The target was spindle and kinetochore-associated protein 2, a subunit of the SKA complex that helps couple chromosomes to spindle microtubules. Its binding site ran along neighbouring helices, forming a long hydrophobic strip with charged and polar side chains on either side.

Target sequence: MEAEVDKLELMFQKAESDLDYIQYRLEYEIKTNHPDSASEKNPVTLLKELSVIKSRYQTLYARFKPVAVEQKESKSRICATVKKTMNMIQKLQKQTDLELSPLTKEEKTAAEQFKFHMPDL

The starting design was a 71-residue minibinder with two helices: GDDDDAEFLEELLEEIATARRAFRRFQRRLEDFADQNPDGRPLAQPVKGRIEGIQAAFEAADEFLEELADQ

Folding the sequences together gives this model.
């Protein structure tokens, strides 16, 4: 979940850069080419629409950031609880002198995937 | 609170849908401009991959938020 949030933030940053590039190309084409086009296909109105889209994108990204922060904080609380629970289970297994089989590959994979998403574990 | 979080996520999903709709409209108008104007072709081709990347970012954000709402 945290790695997924970081990936989304990178995608948002790249999308902002792509929007800036599209705006640059549109401005360049308007400056160097003077196309005679129908009113609804006028390149100047395309720039206005792109400006609105960039504004909506900036608002969306700003509203997304609190979600990302809340996810990281919630994951951190869950990770601390899971870590305490796992430590308690391991302690109980040692106290009862039970030798459980080592973790299966699936259990090890799940634990590593969990640690990757919750690095404090 | 938890009720406020659910309402916030739902509003954010609506904002994404609105932004995606506006961007698809812009994309169509850019493509129409390129189709009806030979000088527009150099504009549309170089940005095509970037437009697809922007749509992918909207889709990824939508999928992420919908997954959160299902928890």
């Amino acid at each position: 979940m945290e790695a997924e949030v970081d990936k989304l933030e990178l995608m948002f940053q790249k999308a902002e850069s792509d929007l800036d590039y599209i705006q640059y190309r549109l401005e360049y084409e308007i400056k160097t080419n003077h196309p005679d086009s129908a009113s609804e296909k006028n390149p100047v109105t395309l720039l206005k629409e792109l400006s609105v889209i960039k504004s909506r994108y900036q608002t969306l990204y700003a509203r997304f950031k609190p979600v990302a922060v809340e996810q990281k904080e919630s994951k951190s609380r869950i990770c601390a609880t899971v870590k305490k629970t796992m430590n308690m289970i391991q302690k109980l297994q040692k106290q009862t002198d039970l030798e459980l089989s080592p973790l299966t590959k699936e259990e090890k994979t799940a634990a590593e995937q969990f640690k990757f998403h919750m690095p404090d574990l | 609170g938890d009720d406020d979080d659910a309402e916030f996520l739902e509003e954010l999903l609506e904002e994404i849908a609105t932004a995606r709709r506006a961007f698809r409209r812009f994309q169509r108008r850019l493509e129409d401009f390129a189709d009806q104007n030979p000088d527009g072709r150099p504009l549309a081709q170089p940005v095509k991959g970037r437009i697809e990347g922007i749509q992918a970012a909207f889709e990824a954000a939508d999928e992420f938020l919908e997954e959160l709402a299902d928890q």

Binder helix 1 lay mainly along the target stretch from P43 to V67, and helix 2 mainly along the stretch from V5 to N33. Each mutant was built on and compared with the best design up to that point, called the reference. All structures and binding effects described here were computed, and only experiments could confirm them. Mutations always refer to the binder.

L12Q+E15Q+L43D was predicted to destabilize the complex severely. In the starting design, binder L12 had rested against target L60 and R63, binder E15 had formed a salt bridge with R63, and binder L43 had lain against target R25, L26 and E29. The mutant could not be placed reliably on the target, so its new contacts were unknown. Making two leucines polar while neutralizing a paired charge plausibly cost too much at once, but the effects could not be separated.

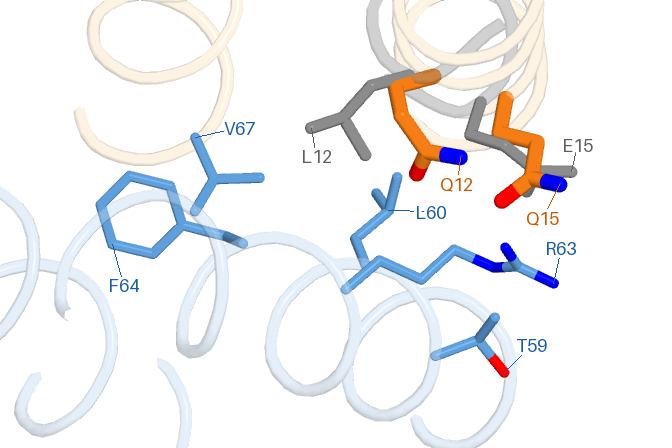
L12Q and E15Q are shown near target L60, R63 and F64, with old side chains in gray, new ones in orange and target residues in blue. Each close-up shows one of several predicted models, with close polar atoms joined by dashes; the text counts only contacts that most of the models share.

With E15A, the modelled interface deteriorated. The glutamate had paired with target R63, whereas alanine only grazed L60 and R63. As a single mutation, this suggested that a long, acidic side chain was useful beside that basic part of the target.

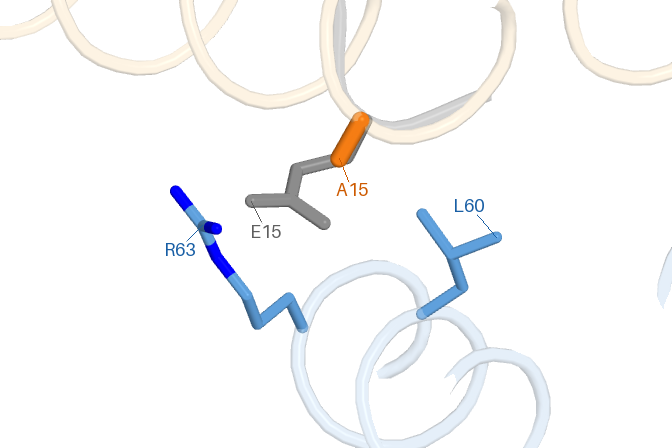
E15A is shown with target L60 and R63.

D5R was predicted to boost binding. Binder D5 had sat close to target E70, putting two negative charges together, and the arginine formed a salt bridge with that same glutamate. Turning a repulsion into an attraction was the likely source of the gain, even this near the end of helix 1. This mutant became the reference.

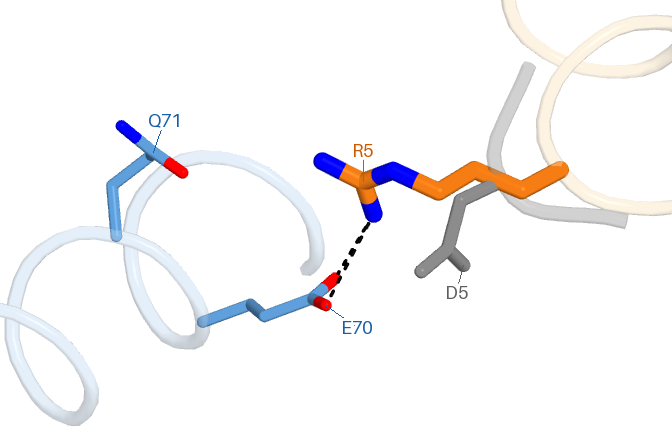
D5R is shown with target E70 and Q71.

The combination F8R+F26A+D39G was expected to diminish binding. Binder F8 gave up its contacts with target R63 and V67, and the arginine paired with E70 instead. The ring of binder F26 had nestled among target I22, L26, L46, L50 and I53, a hydrophobic patch that alanine scarcely reached. Glycine at position 39 lost the contact with target N33 and only brushed E29. Nearby, binder L30 picked up target I22 and L46, while binder F33 moved from L46 to L26. The new salt bridge and repacking apparently did not make up for what had been removed.

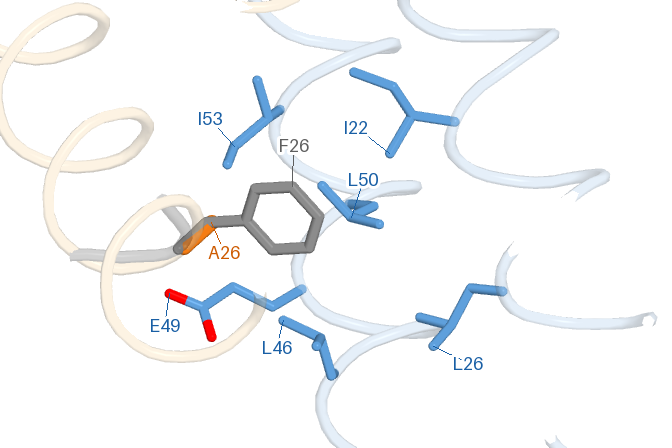
F26A is shown among target I22, L26, L46, L50 and I53.

G40L was predicted to destabilize the complex. The glycine had made no lasting contact, and leucine reached target E29 and N33, while at the far end binder L68 lost its contact with target Q71. Both new partners were polar and probably offered a leucine little reward. Glycine may also have better suited the backbone near the start of helix 2.

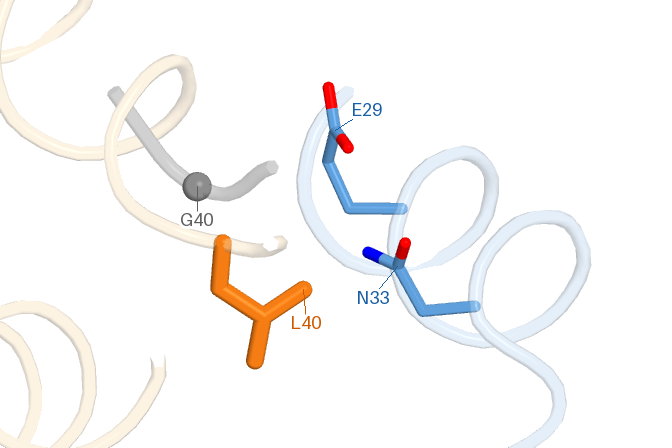
G40L is shown with target E29 and N33.

The modelled interface deteriorated sharply with F26A+V47T. Binder F26 and V47 had both touched target I22, one from each helix, and V47 had also met Y21. No dependable bound arrangement emerged for the mutant. Threonine is about the size of valine but carries a hydroxyl, so the pair may have left this hydrophobic region both underfilled and more polar.

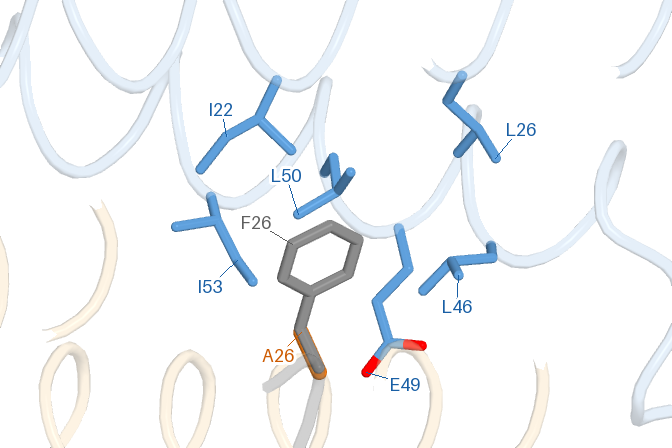
F26A is shown with target I22, L46, L50 and I53.

For D32E+A57T, the modelled interface improved. Neither acidic residue at position 32 held a steady contact in this comparison. Binder A57 had touched only target M11, whereas threonine fitted against M11, F12 and A15 and formed a hydrogen bond to the M11 backbone. A hydrogen bond from binder R29 to target T45 disappeared. The contacts pointed to threonine, whose methyl and hydroxyl can serve packing and hydrogen bonding together, although it was not tested alone. Both mutations joined D5R in the reference.

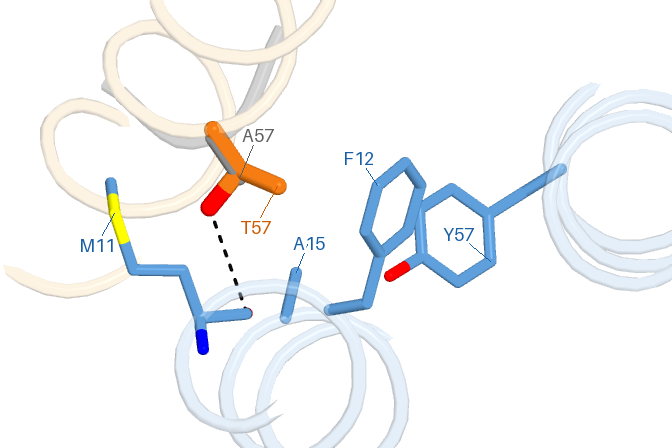
A57T is shown with target M11, F12, A15 and Y57.

L9I+F26A was predicted to diminish binding greatly. Position 9 stayed clear of the target with either side chain. Alanine at position 26 lost target I22 and kept only glancing contact with L46, L50 and I53. Binder A22 came up against I53, but binder F33 lost L46 and binder E15 no longer lay against R63. The missing aromatic ring seemed the likelier cause, though an effect of isoleucine on the binder's own helix could not be excluded.

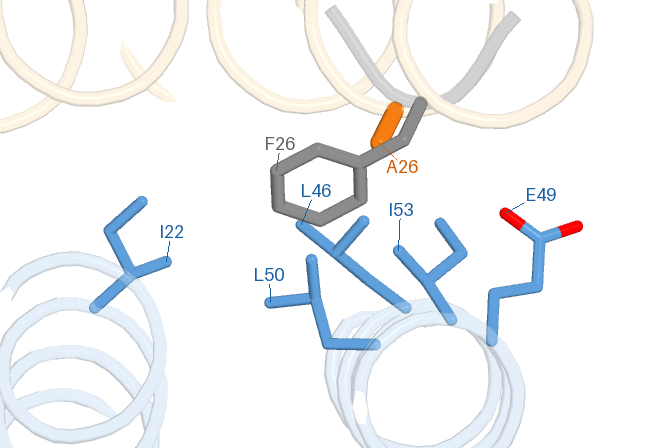
F26A is shown beside target I22, L46, E49, L50 and I53.

A large predicted destabilization followed from E15H+I16P+D39N. Histidine lost the salt bridge from binder E15 to target R63 and made only marginal contact there. Proline still touched target L60, as isoleucine had, but it lacks the backbone NH needed for helical hydrogen bonding and may have distorted helix 1. Asparagine at position 39 added a hydrogen bond to target N33, binder T18 met target R56, and binder R25 paired with target E49. These gains were evidently outweighed, perhaps by the lost charge and the proline together.

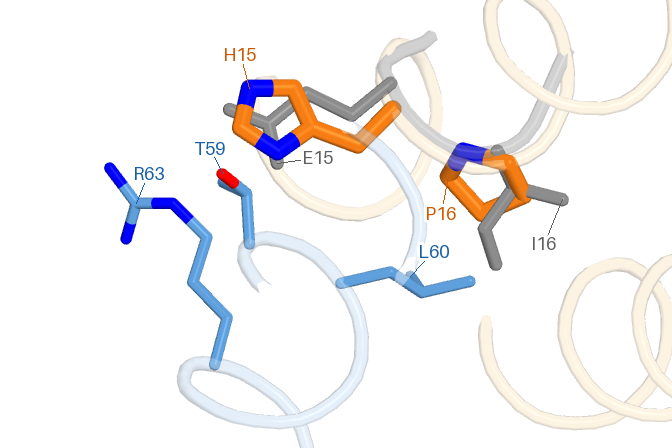
E15H and I16P are shown with target T59, L60 and R63.

With F8R+F26A, the modelled interface deteriorated. Arginine again traded the contacts of binder F8 with target R63 and V67 for a salt bridge to E70, and alanine again left the patch around target L46, L50 and I53 largely uncovered. Binder R29 gained target T45 and L46, and binder L30 reached I22, but binder F33 lost L46 and binder L43 lost target L26. Neighbouring side chains seemed able to replace the ring only in part.

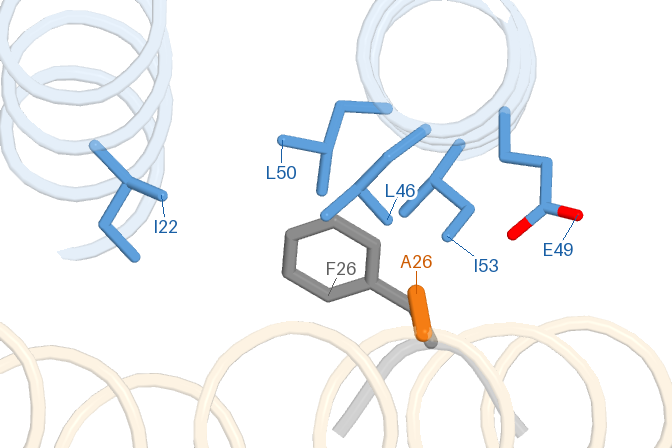
F26A is shown facing target I22, L46, L50 and I53.

F26A alone was predicted to destabilize the complex severely. With the ring removed from its seat among target I22, L46, L50 and I53, the binder had no trustworthy placement. This isolated F26 as a major contributor, probably because it buried hydrophobic surface on two target helices at once. The loss had been milder with F8R present, so that arginine may have compensated somewhat, though it was never tested with F26 intact.

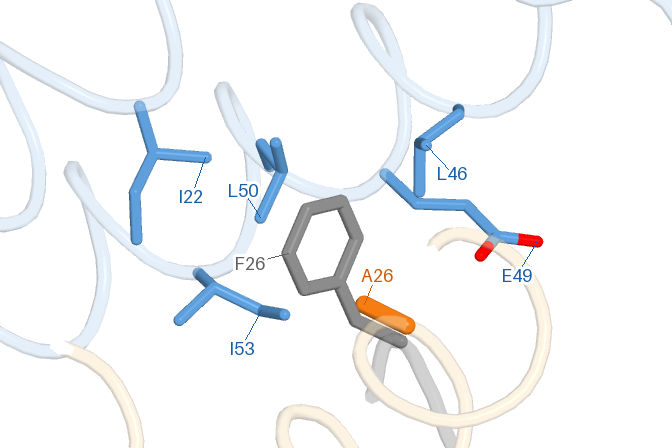
F26A is shown with the surrounding target residues I22, L46, L50 and I53.

F26V+L30R+R50V was expected to diminish binding greatly. Valine at position 26 touched target E49, L50 and I53 but fell short of I22 and L46. Arginine at position 30 lay against L46, which leucine had only skimmed, bringing a charge to a hydrophobic surface. Binder R50 had lain along target D18 and Y21 and formed a salt bridge with D18. Valine there touched D18 and I22 and ended a repulsion with target K14, but lost the salt bridge, and binder I54 also lost D18. The result was consistent with a need for bulk at position 26, although any of the mutations could have contributed.

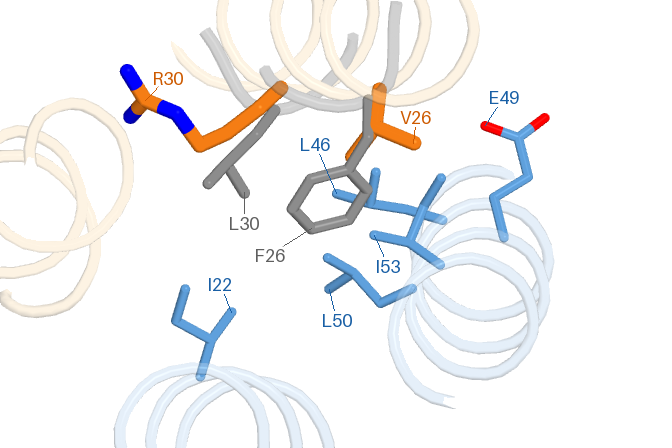
F26V and L30R are shown with target I22, L46, L50 and I53.

F33I left predicted binding essentially unchanged. The phenylalanine had covered target P43 and L46, while isoleucine leaned on K41, and binder R29 regained its hydrogen bond to target T45. This position near the edge of the site appeared to tolerate a different hydrophobic shape. The reference kept F33.

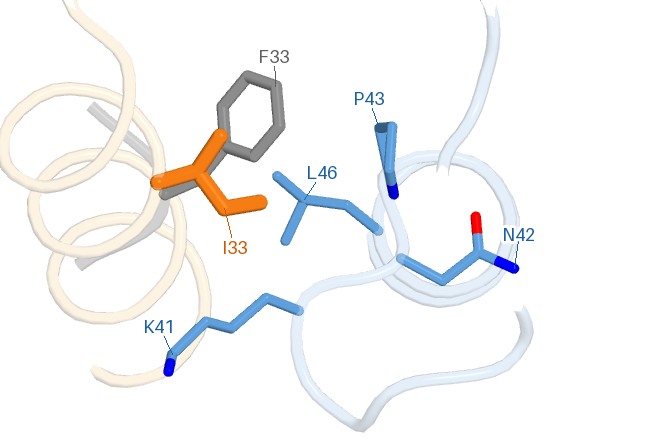
F33I is shown with target K41, N42, P43 and L46.

L12A+R50N+A56Y was predicted to destabilize the complex. Alanine at position 12 made little of the contact that leucine had made with target R63. Asparagine at position 50 replaced the salt bridge to target D18 with a hydrogen bond and touched I22 instead of Y21. Tyrosine at position 56 settled against target M11, which alanine had hardly reached. Elsewhere, binder P46 gained target R25 and binder F58 lost target Y57. Both mutants lacking R50 had now fared poorly, suggesting that its charge and length were useful, though neither isolated it.

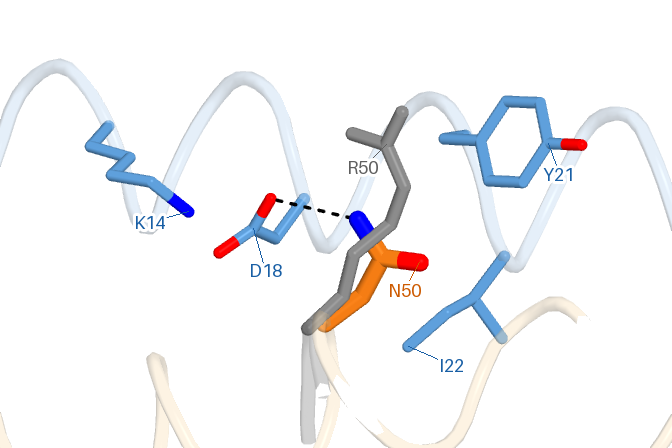
R50N is shown with target K14, D18, Y21 and I22.

A22G+A61Q made the modelled interface deteriorate greatly. Position 22 was only just in reach of target I53 both before and after, but glycine tends to weaken a helix. Binder A61 had sat against target F12. Glutamine kept that contact, added L8 and hydrogen-bonded to target Y57, while binder T57 lost both F12 and its hydrogen bond to the M11 backbone. The larger polar side chain may have crowded a snug hydrophobic spot, with a more flexible helix 1 possibly adding to the cost.

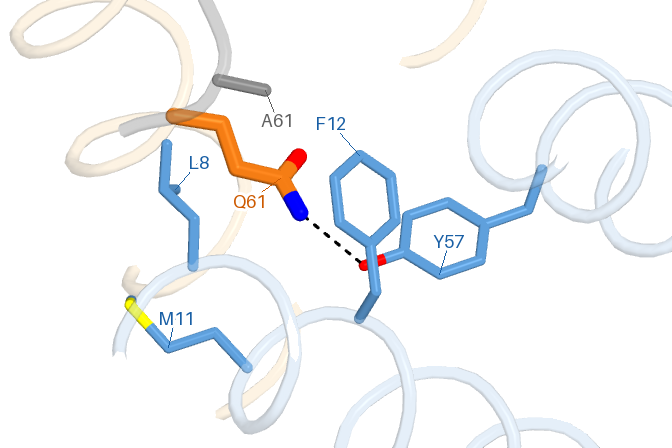
A61Q is shown with target L8, M11, F12 and Y57.

L12V+R29S+P46D was predicted to stabilize the complex. Valine at position 12 withdrew from target R63 and made no persistent contact. Serine at position 29 replaced the salt bridge to target E49 with a hydrogen bond. Aspartate at position 46 hydrogen-bonded to target Y21, where proline had only grazed target R25. Along helix 1, binder E15 switched its salt bridge from R63 to R56 and met T59, and binder A19 also reached R56. Binder F26 lost target I22, and binder L43 lost target L26. The new hydrogen bonds, a shift of helix 1 or the removal of a proline from helix 2 could each have helped, but the contacts did not settle which. The mutant became the reference.

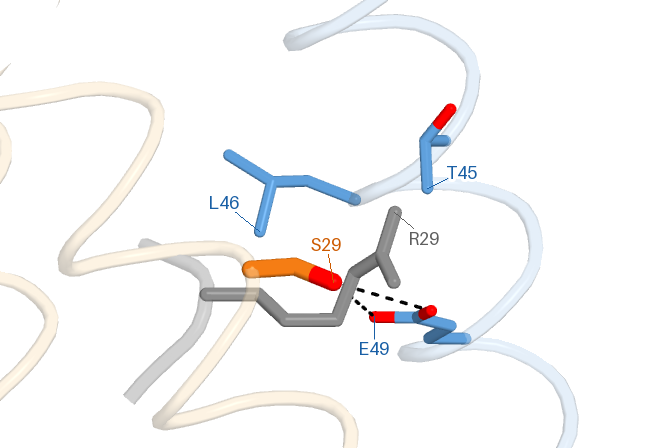
R29S is shown with target T45, L46 and E49.

The best design overall carried D5R+L12V+R29S+D32E+P46D+A57T. Its modelled interface was confidently placed and greatly improved over the start.

Final sequence: GDDDRAEFLEEVLEEIATARRAFRRFQRSLEEFADQNPDGRPLAQDVKGRIEGIQATFEAADEFLEELADQ

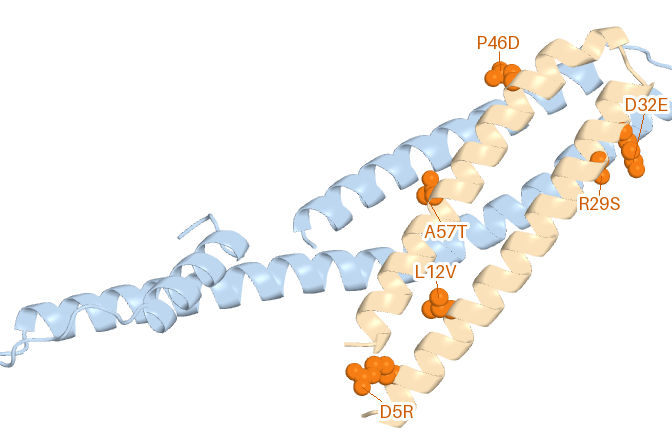
The whole final complex is shown with the target in pale blue, the binder in pale orange and the side chains that differ from the start as orange spheres.

Overall, the predictions favored a binder that covered the target's hydrophobic strip and matched the charges beside it. The clearest need was a large hydrophobic side chain at binder position 26, with phenylalanine against target L46, L50 and I53. Binder I16, F23, V47, I54, F58 and F64 extended this surface in the final model, although none was tested alone. Near target M11 and F12, the favored design used compact residues, threonine at position 57 and alanine at 61.

Among the charged positions, the predictions favored glutamate at 15, within reach of target R56 or R63, and arginine over aspartate at 5, although its salt bridge to target E70 did not persist in the final model. With less direct evidence, they supported arginine at 50 opposite target D18, and short polar residues at 29 and 46 facing target E49 and Y21. Position 33 accepted either hydrophobic residue tried, and position 12 did not need to touch the target. The changes to avoid were shrinking F26, removing the acid at 15 and putting leucine at 40. Combined mutants also argued for caution with proline or glycine within helix 1, and with polar side chains on the hydrophobic strip, even when they added a hydrogen bond.